# Variants of a minibinder against a Spore Coat Protein U domain

The target was the Spore Coat Protein U domain protein from Microbulbifer.

Target sequence: MHKNVVRSLVSAVAAGILFSTSAATMAAQDSASSDITLSFTPTIEIAAVGDVSITDPALGSDAVASEDFCIGGFGFPTFSITFESDDDNNDPAFTLTDGAGLEVPYSVGFDNSTSGTFTAVNAGQAVTGQTRNAASCSGSDNARFQITVANGDWQTSDVLNGTDYTDTLLITVASE

Starting binder sequence: GERRRYREDDLEIEFEVEEVKGKPRYIVTVRDRGRLKFMNFYKRASAEARIEATFAASRRRRQ

Predicted complex (target, then binder):
Amino acid sequence: MHKNVVRSLVSAVAAGILFSTSAATMAAQDSASSDITLSFTPTIEIAAVGDVSITDPALGSDAVASEDFCIGGFGFPTFSITFESDDDNNDPAFTLTDGAGLEVPYSVGFDNSTSGTFTAVNAGQAVTGQTRNAASCSGSDNARFQITVANGDWQTSDVLNGTDYTDTLLITVASE
Amino acid sequence: GERRRYREDDLEIEFEVEEVKGKPRYIVTVRDRGRLKFMNFYKRASAEARIEATFAASRRRRQ
């Protein structure tokens, strides 16, 4: 017994305690895969563009009004916007007319929000790098433009002798 | 409203008449090789002229 104690202790420890860690049971496995695709048809729109009327502006002041509208779309990170006059002469310049040859210049400002700062735009020149604010125009307005007729331009004798001065805008948005 | 669609190769144009506050708007949407453009015209003749010009420009590119 004494000469075999070390062998018996090693055998008992190895057989009983050191090998009580469980051997994992091997199980059959199978696997498969499926490709999943999510796709969009990109779209861009303008909605809710109303008329701008400047009625009875104050003498001594610029004649100013703004219009809120919506720009929506998805499938692109940024857009550009362009304003130009849509008159019969293919002249994009911002002028109001009495229909009889008198022209009154005006300016346009764009704001890619309804409460920010207007950026002056040049007729026919794209304002680029505009962040998309909505996927669609089913909700609130998210953009606006401002029309300004300078004090010195609408209060001339010739302009004050007349009544109504009009123009028509073309508004274009494009994905980038 | 009135709606028309035109397609030639990779160019798709949609024309639509939409009423906003009792007044017509003439909408031209262009999809051209993945680029999107949306134009809001107040005049029908202007919208129709733009459609013709867009197709003419596309045809010149293919020649």
């Amino acid at each position: 017994m004494h000469k075999n104690v070390v062998r018996s202790l090693v055998s008992a420890v190895a057989a009983g305690i050191l090998f009580s860690t469980s051997a994992a049971t091997m199980a059959a496995q199978d696997s498969a895969s499926s490709d999943i695709t999510l796709s969009f048809t990109p779209t861009i729109e303008i909605a809710a563009v109303g008329d701008v009327s400047i009625t009875d502006p104050a003498l001594g002041s610029d004649a100013v009004a703004s219009e809120d509208f919506c720009i929506g779309g998805f499938g692109f990170p940024t857009f550009s916007i362009t304003f130009e006059s849509d008159d019969d002469n293919n002249d994009p310049a911002f002028t109001l007319t009495d229909g009889a040859g008198l022209e009154v210049p005006y300016s346009v400002g764009f704001d890619n929000s309804t409460s920010g700062t207007f950026t002056a735009v040049n007729a026919g020149q794209a304002v680029t790098g505009q962040t998309r604010n909505a996927a669609s125009c089913s909700g609130s307005d998210n953009a606006r433009f401002q029309i300004t007729v300078a004090n010195g331009d609408w209060q001339t004798s010739d302009v004050l002798n007349g009544t109504d001065y009009t123009d028509t805008l073309l508004i274009t948005v494009a994905s980038e | 409203g009135e709606r028309r669609r035109y397609r030639e190769d990779d160019l798709e144009i949609e024309f639509e008449v939409e009423e906003v506050k009792g007044k017509p708007r003439y909408i031209v949407t262009v999809r051209d090789r993945g680029r999107l453009k949306f134009m809001n015209f107040y005049k029908r003749a202007s919208a129709e002229a733009r459609i013709e010009a867009t197709f003419a420009a596309s045809r010149r590119r293919r020649q």

All structures were predicted, and every outcome came from comparing computed interfaces rather than from measurement.

1. The binder mutations R35->K and L36->N sent computed binding sharply down. In the binder's fourth strand, L36 had nestled among target residues P42, T43, I44, F76 and S175, whereas R35 only grazed the target's S175. The variant could not be placed reliably. A polar amide probably suited the leucine's largely nonpolar site poorly, although the two mutations were not separated. The starting design was retained.

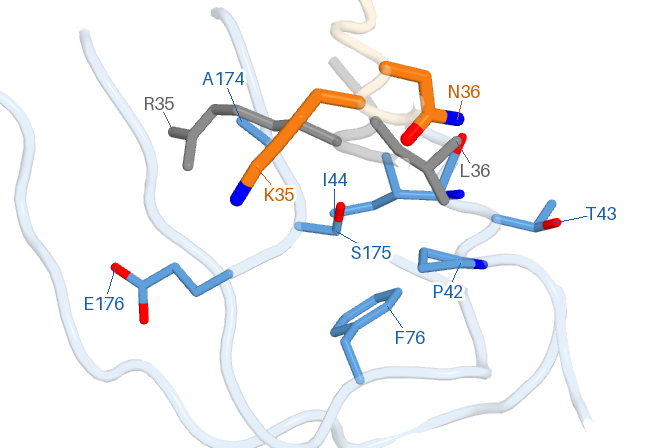
L36->N and R35->K near target P42, I44, F76 and S175, with old side chains in gray, new ones in orange and target residues in blue. Dashes in these pictures mark polar contacts in a single prediction; the discussion ignores those that don't recur across predictions.

2. With R35->N and K37->M, the binder was predicted to bind more tightly. Position 35 still only brushed target S175, and M37 lay against target T172 as the lysine had. The contacts alone did not explain the gain, though an uncharged methionine may have been a better neighbor for the threonine's methyl group. This became the best design so far.

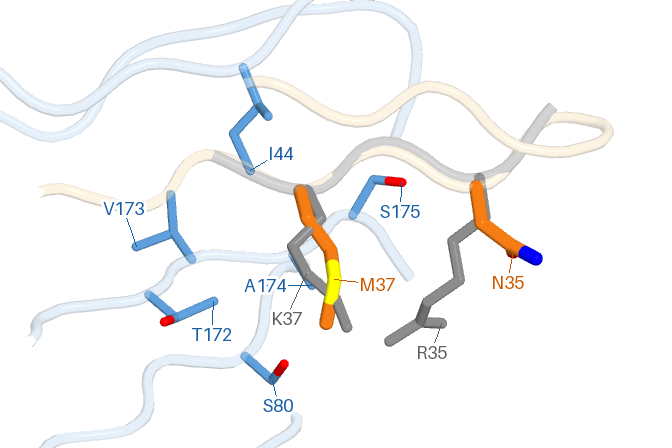
K37->M and R35->N beside target T172, V173, A174 and S175.

3. K23->R and F41->W together lowered computed binding greatly and were dropped. K23, in the binder's third strand, had formed a salt bridge with target D51, and F41, in the fourth, had rested on target L170. No dependable complex emerged. Since arginine preserves the charge, the bulkier tryptophan was the likelier cause, but it was not tested alone.

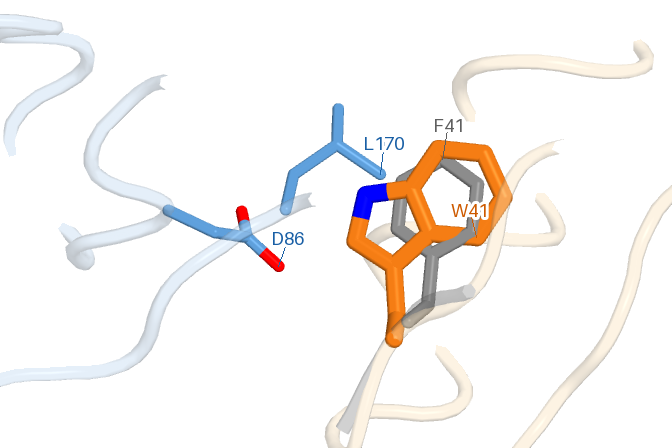
F41->W, laid onto the earlier design's pose, with target D86 and L170.

4. Computed binding went up by a large margin with F38->A and N40->V. F38 had covered target I44, E45 and I46; alanine touched only the last of these, while V40 added contacts with target I46 and V49. The two positions kept their backbone hydrogen bonds to target V173 and I171, respectively. Binder E18 now reached target A47 and A48, although binder K43 and S46 lost hydrogen bonds to target D86. Removing the ring may have let the strand settle more comfortably. Both mutations were carried forward.

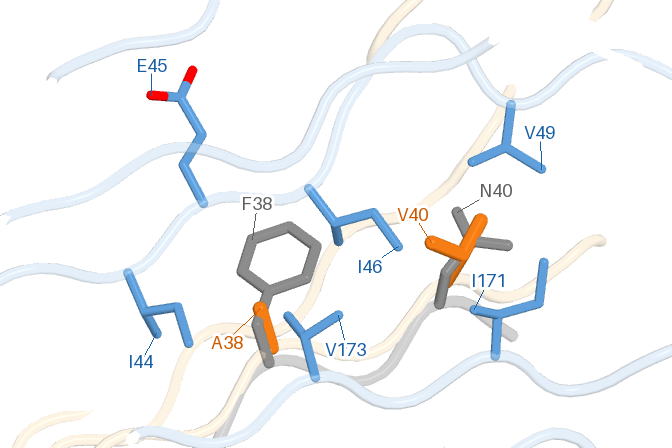
F38->A and N40->V among target I44, E45, I46, V49, I171 and V173.

5. A variant carrying L36->F and Y42->R was predicted to bind more weakly and was set aside. F36 kept the hydrogen bonds to target S175 but lost the leucine's contacts with target T43 and F76, suggesting that a flat ring fitted less well than a branched chain. In the loop after the strand, R42 still touched target T168 and added a salt bridge to target D51, which did not rescue the pair.

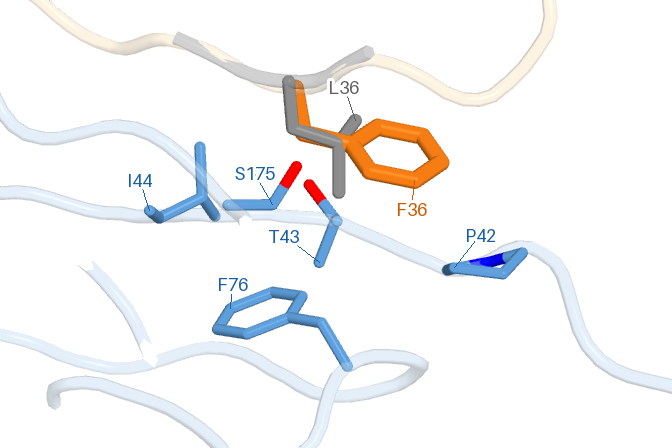
L36->F with target P42, T43, I44, F76 and S175.

6. After E18->I and A38->K, computed binding went down. In the binder's second strand, E18 had touched target A47 and hydrogen-bonded to the backbone of target A48; isoleucine did neither. K38 spread across target I44, E45 and I46, as phenylalanine once had, while binder L36 lost touch with target F76. The long side chain may have shifted the strand. Neither mutation was kept.

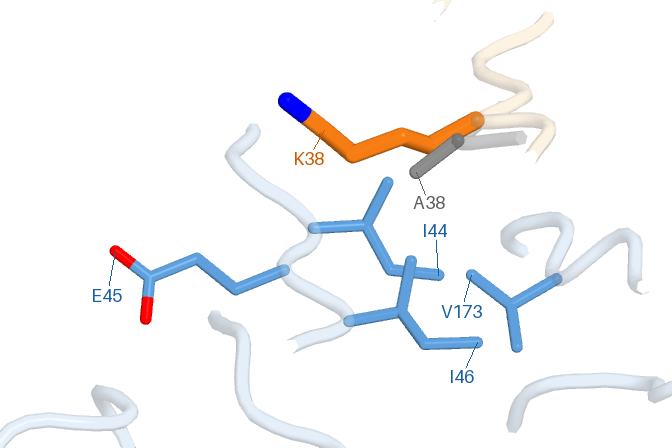
A38->K alongside target I44, E45, I46 and V173.

7. T29->L with A38->W gave a design predicted to bind far more weakly than the best design so far. T29, in the third strand, had leaned on target I44, and A38 on target I46. The variant's position on the target was too uncertain to read new contacts. Crowding by tryptophan would fit the poorer showing of other large residues at 38, though L29 may have contributed. Both were discarded.

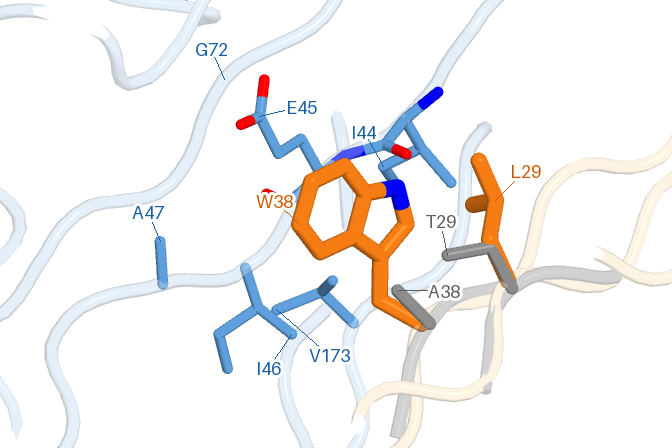
A38->W and T29->L, superimposed on the earlier design's pose, near target I44, E45, I46 and V173.

8. V40->N and Y42->V raised computed binding. The restored asparagine kept the valine's contacts with target I46 and V49 and its backbone bond to target I171, so valine was not essential there. V42 met target T168 as tyrosine had. Binder A38 gained contact with target I44 and E45, and binder K43 recovered its hydrogen bond to the backbone of target D86. A smaller residue at 42 perhaps eased the loop into place. This variant became the best design so far.

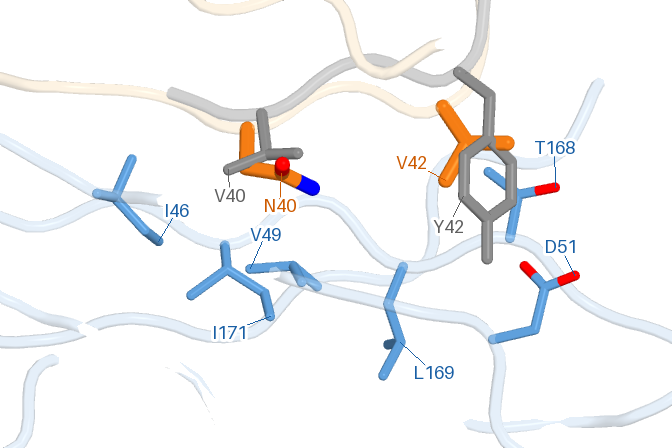
V40->N and Y42->V with target I46, V49, T168, L169 and I171.

9. Introducing I27->P and M39->F brought computed binding down, and the pair was rejected. Proline lost the faint contact of I27 with target I46, while F39 stayed on target T172. Binder M37 moved from target T172 to A174, and binder E18 let go of target A47 and A48. Proline lacks a backbone amide hydrogen and may have distorted the third strand along with its neighbors.

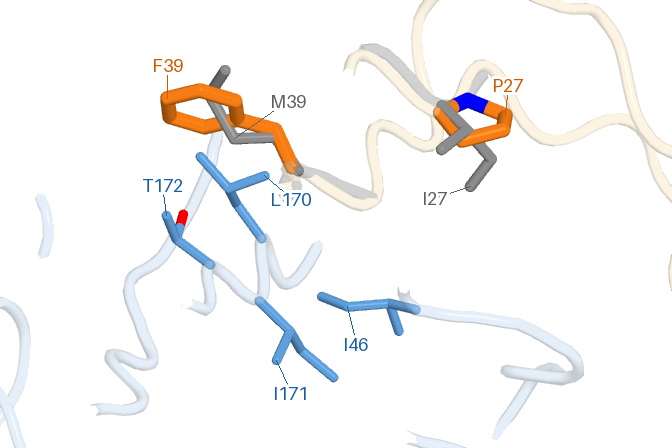
M39->F and I27->P near target I46, L170, I171 and T172.

10. The binder was predicted to bind more weakly with E18->N and V20->E. N18 gave up the contacts with target A47 and A48. E20 took them over, backbone hydrogen bond included, but lost the valine's nonpolar contact with target V49. Binder K21 also gained contacts with target A48 and G50. Moving the glutamate along the second strand was apparently an unequal trade, and it was not adopted.

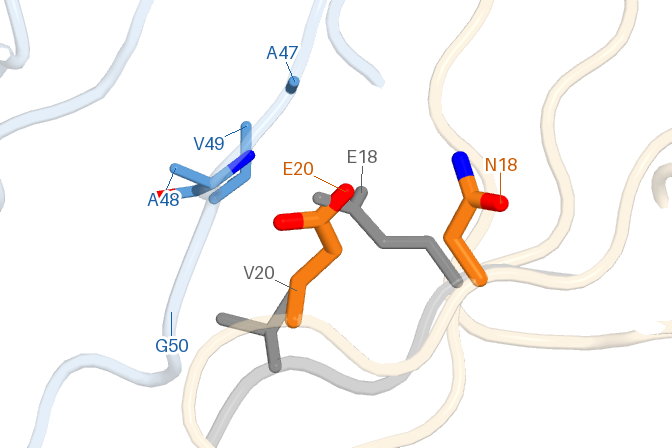
V20->E and E18->N beside target A47, A48, V49 and G50.

11. Two tyrosine mutations, L36->Y and M39->Y, lowered computed binding and were left behind. Like phenylalanine in step 5, Y36 kept the bonds to target S175 but missed target T43 and F76. Y39 reached target L170 as well as T172, while binder M37 exchanged target T172 for A174. The repeated pattern at 36 suggested that the site responded to shape as well as hydrophobicity.

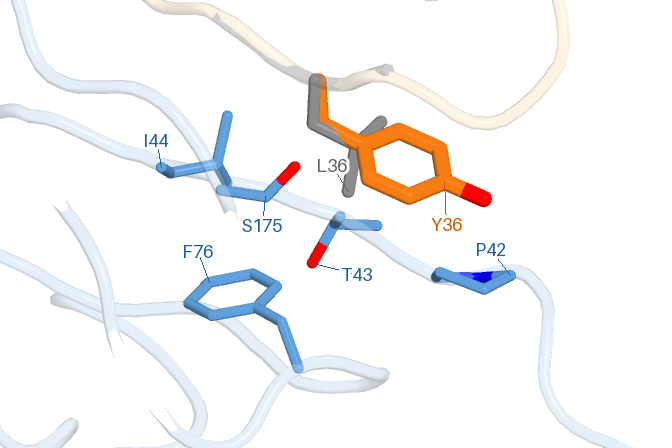
L36->Y among target P42, T43, I44, F76 and S175.

12. With N40->P and K43->S, computed binding fell steeply. P40 touched target I46 and I171, but the backbone hydrogen bond to the latter was gone, as expected of a residue that cannot donate one. Serine lost the lysine's salt bridge to target D88, its hydrogen bond to target D86 and its contact with target T168. A bond between binder S46 and target D86 also disappeared. Either site could have accounted for the fall, and the step 8 design stood.

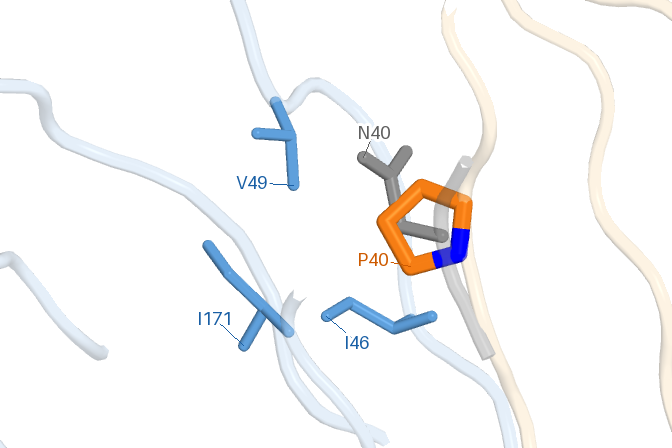
N40->P next to target I46, V49 and I171.

13. The variant with M39->A and F41->A was predicted to bind much more weakly and went no further. M39 had covered target T172 and F41 target L170, along one face of the paired strands. The prediction settled on no trustworthy arrangement. Two methyl groups probably buried too little of this surface, implying that backbone pairing needed support from side chains.

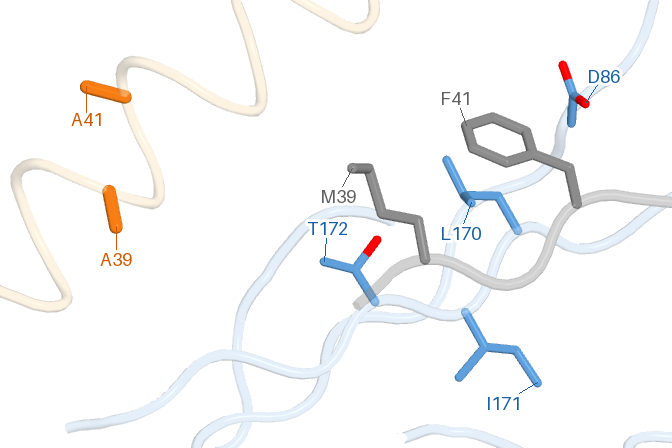
M39->A and F41->A, placed on the earlier design's pose, with target D86, L170, I171 and T172.

14. T29->K and N40->S left computed binding about level. K29 lay against target E45, whereas threonine had by then only skimmed target I44. S40 reproduced the asparagine's contacts with target I46 and V49 and its backbone bond to target I171, suggesting that the side-chain amide was dispensable. The best design so far was unchanged.

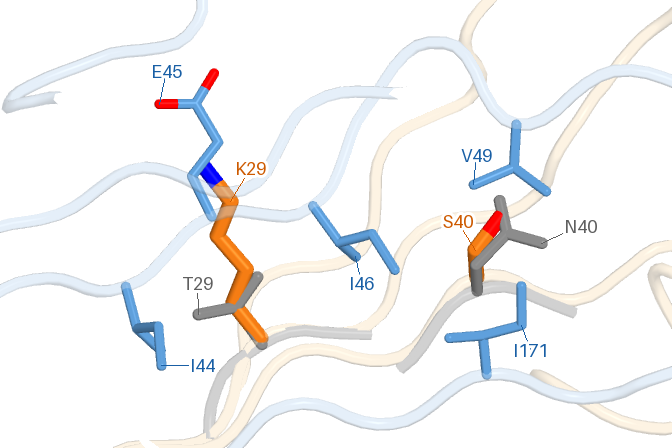
N40->S and T29->K with target I44, E45, I46, V49 and I171.

15. Computed binding hardly moved with M39->F and F55->R, and neither was taken up. F39 added target L170 to its contact with target T172, which binder M37 no longer touched. Position 55, in the binder's helix, had no lasting contact with the target in either form. This tolerance of F39 pointed to the proline as the likelier source of the loss in step 9.

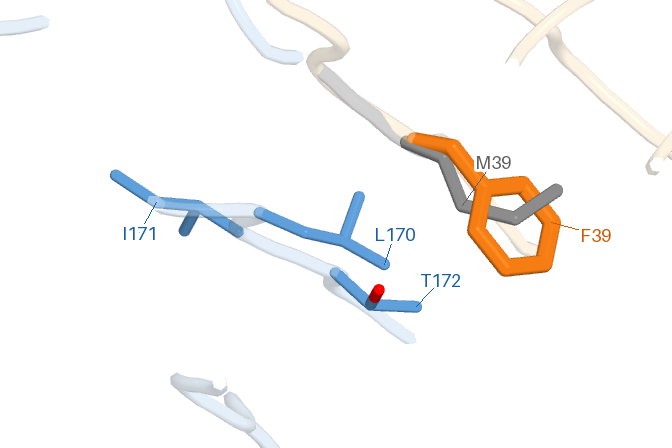
M39->F beside target L170, I171 and T172.

16. A design with K21->L and N35->L was predicted to bind about as tightly as before. The salt bridge from the binder's loop residue K21 to target E67 vanished, and L35, like asparagine, made only glancing contact with target S175. The bridge seemed to add little, as is common for ion pairs open to water. The earlier residues were retained.

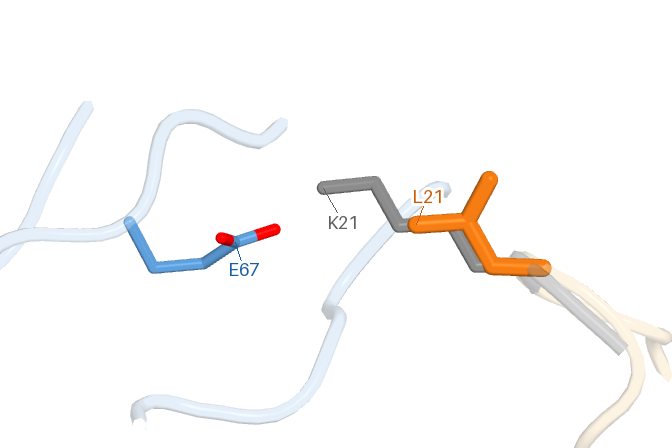
K21->L with target E67.

17. K23->H and T29->N made no appreciable difference to computed binding and were not carried forward. Histidine reduced the salt bridge with target D51 to a light touch, N29 remained at the fringe of target I44, and binder K43 gained a contact with target D86. Binder R25 also paired with target D51, which may have made K23 expendable.

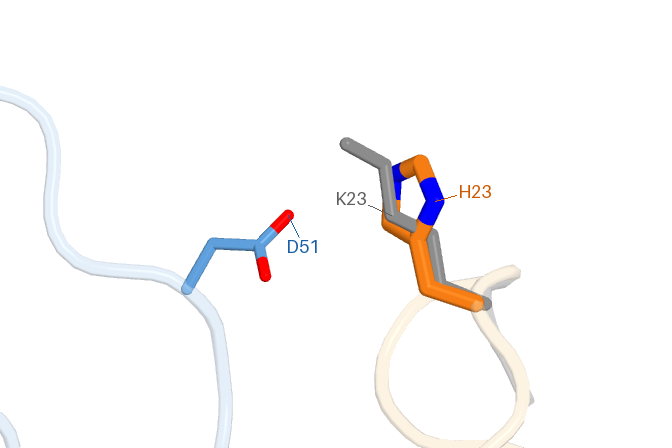
K23->H near target D51.

18. R25->M combined with N40->I drove computed binding far down. In the third strand, R25 had supplied a salt bridge to target D51 and a hydrogen bond to the backbone of target V49; methionine made neither. I40 kept the asparagine's interactions and also pressed on target I171, while binder A38 lost target I44 and binder K43 lost its hold on target D86 and T168. The missing arginine, extra bulk at 40, or both could have been responsible. The pair was discarded.

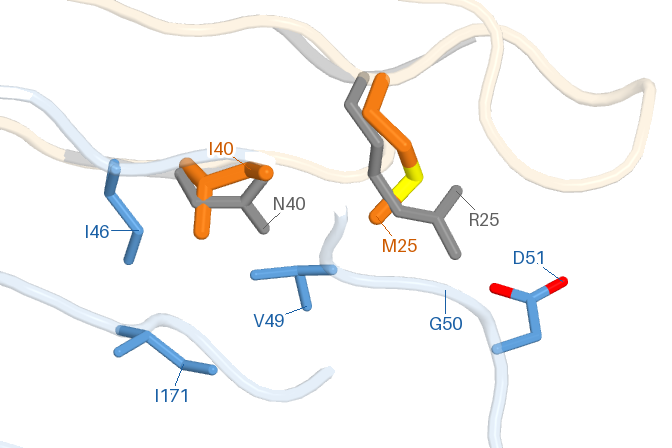
N40->I and R25->M among target I46, V49, G50, D51 and I171.

19. With N40->S and S46->K, computed binding stayed much the same. Serine again preserved the contacts at 40. In the helix, K46 replaced a hydrogen bond to target D86 with salt bridges to target D86 and D88 and a bond to the backbone of target D87. Binder K43, however, lost its bond to target D86 and its contact with target T168, so the two lysines may have competed for one acidic loop. Neither mutation was kept.

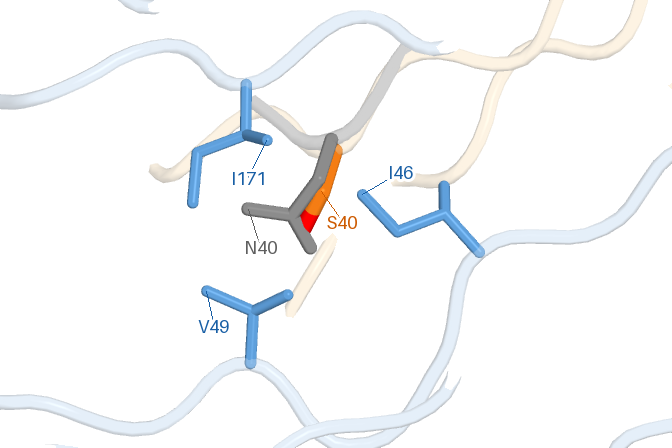
N40->S alongside target I46, V49 and I171.

The best design overall was that of step 8, which was predicted to bind far more tightly than the start. It carried R35->N, K37->M, F38->A and Y42->V, with position 40 back at asparagine.

Final binder sequence: GERRRYREDDLEIEFEVEEVKGKPRYIVTVRDRGNLMAMNFVKRASAEARIEATFAASRRRRQ

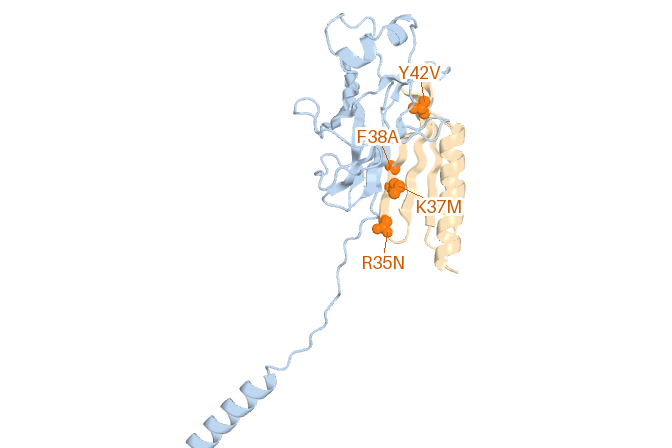
The final complex, with the target in pale blue, the binder in pale orange and side chains that differ from the start as orange spheres.

The predictions favored a binder whose fourth strand paired with the target, through backbone hydrogen bonds from positions 36, 38 and 40 to target S175, V173 and I171. Because mutations came in pairs, the preferences at single positions remained inferences. Leucine suited 36, where it reached target T43 and F76; alanine suited 38, against the target's I44 strand; and a compact residue such as asparagine or serine suited 40. The intervening positions did best with sizeable nonpolar side chains: methionine at 37, methionine or phenylalanine at 39, and phenylalanine at 41, covering target T172 and L170.

Around this strand, the favored design had valine at 42, E18 and V20 along target A47 to V49, R25 against target D51, and K43 at the target's acidic D86 to D88 loop. Binder positions 21, 23, 29, 35, 46 and 55 each accepted at least one substitution with little predicted effect. The predictions argued against aromatic or polar residues at 36, bulk at 38, proline within the strands, and trimming 39 and 41 together. They also counseled caution over tryptophan at 41, isoleucine at 40, and removing the positive charge at 25 or 43.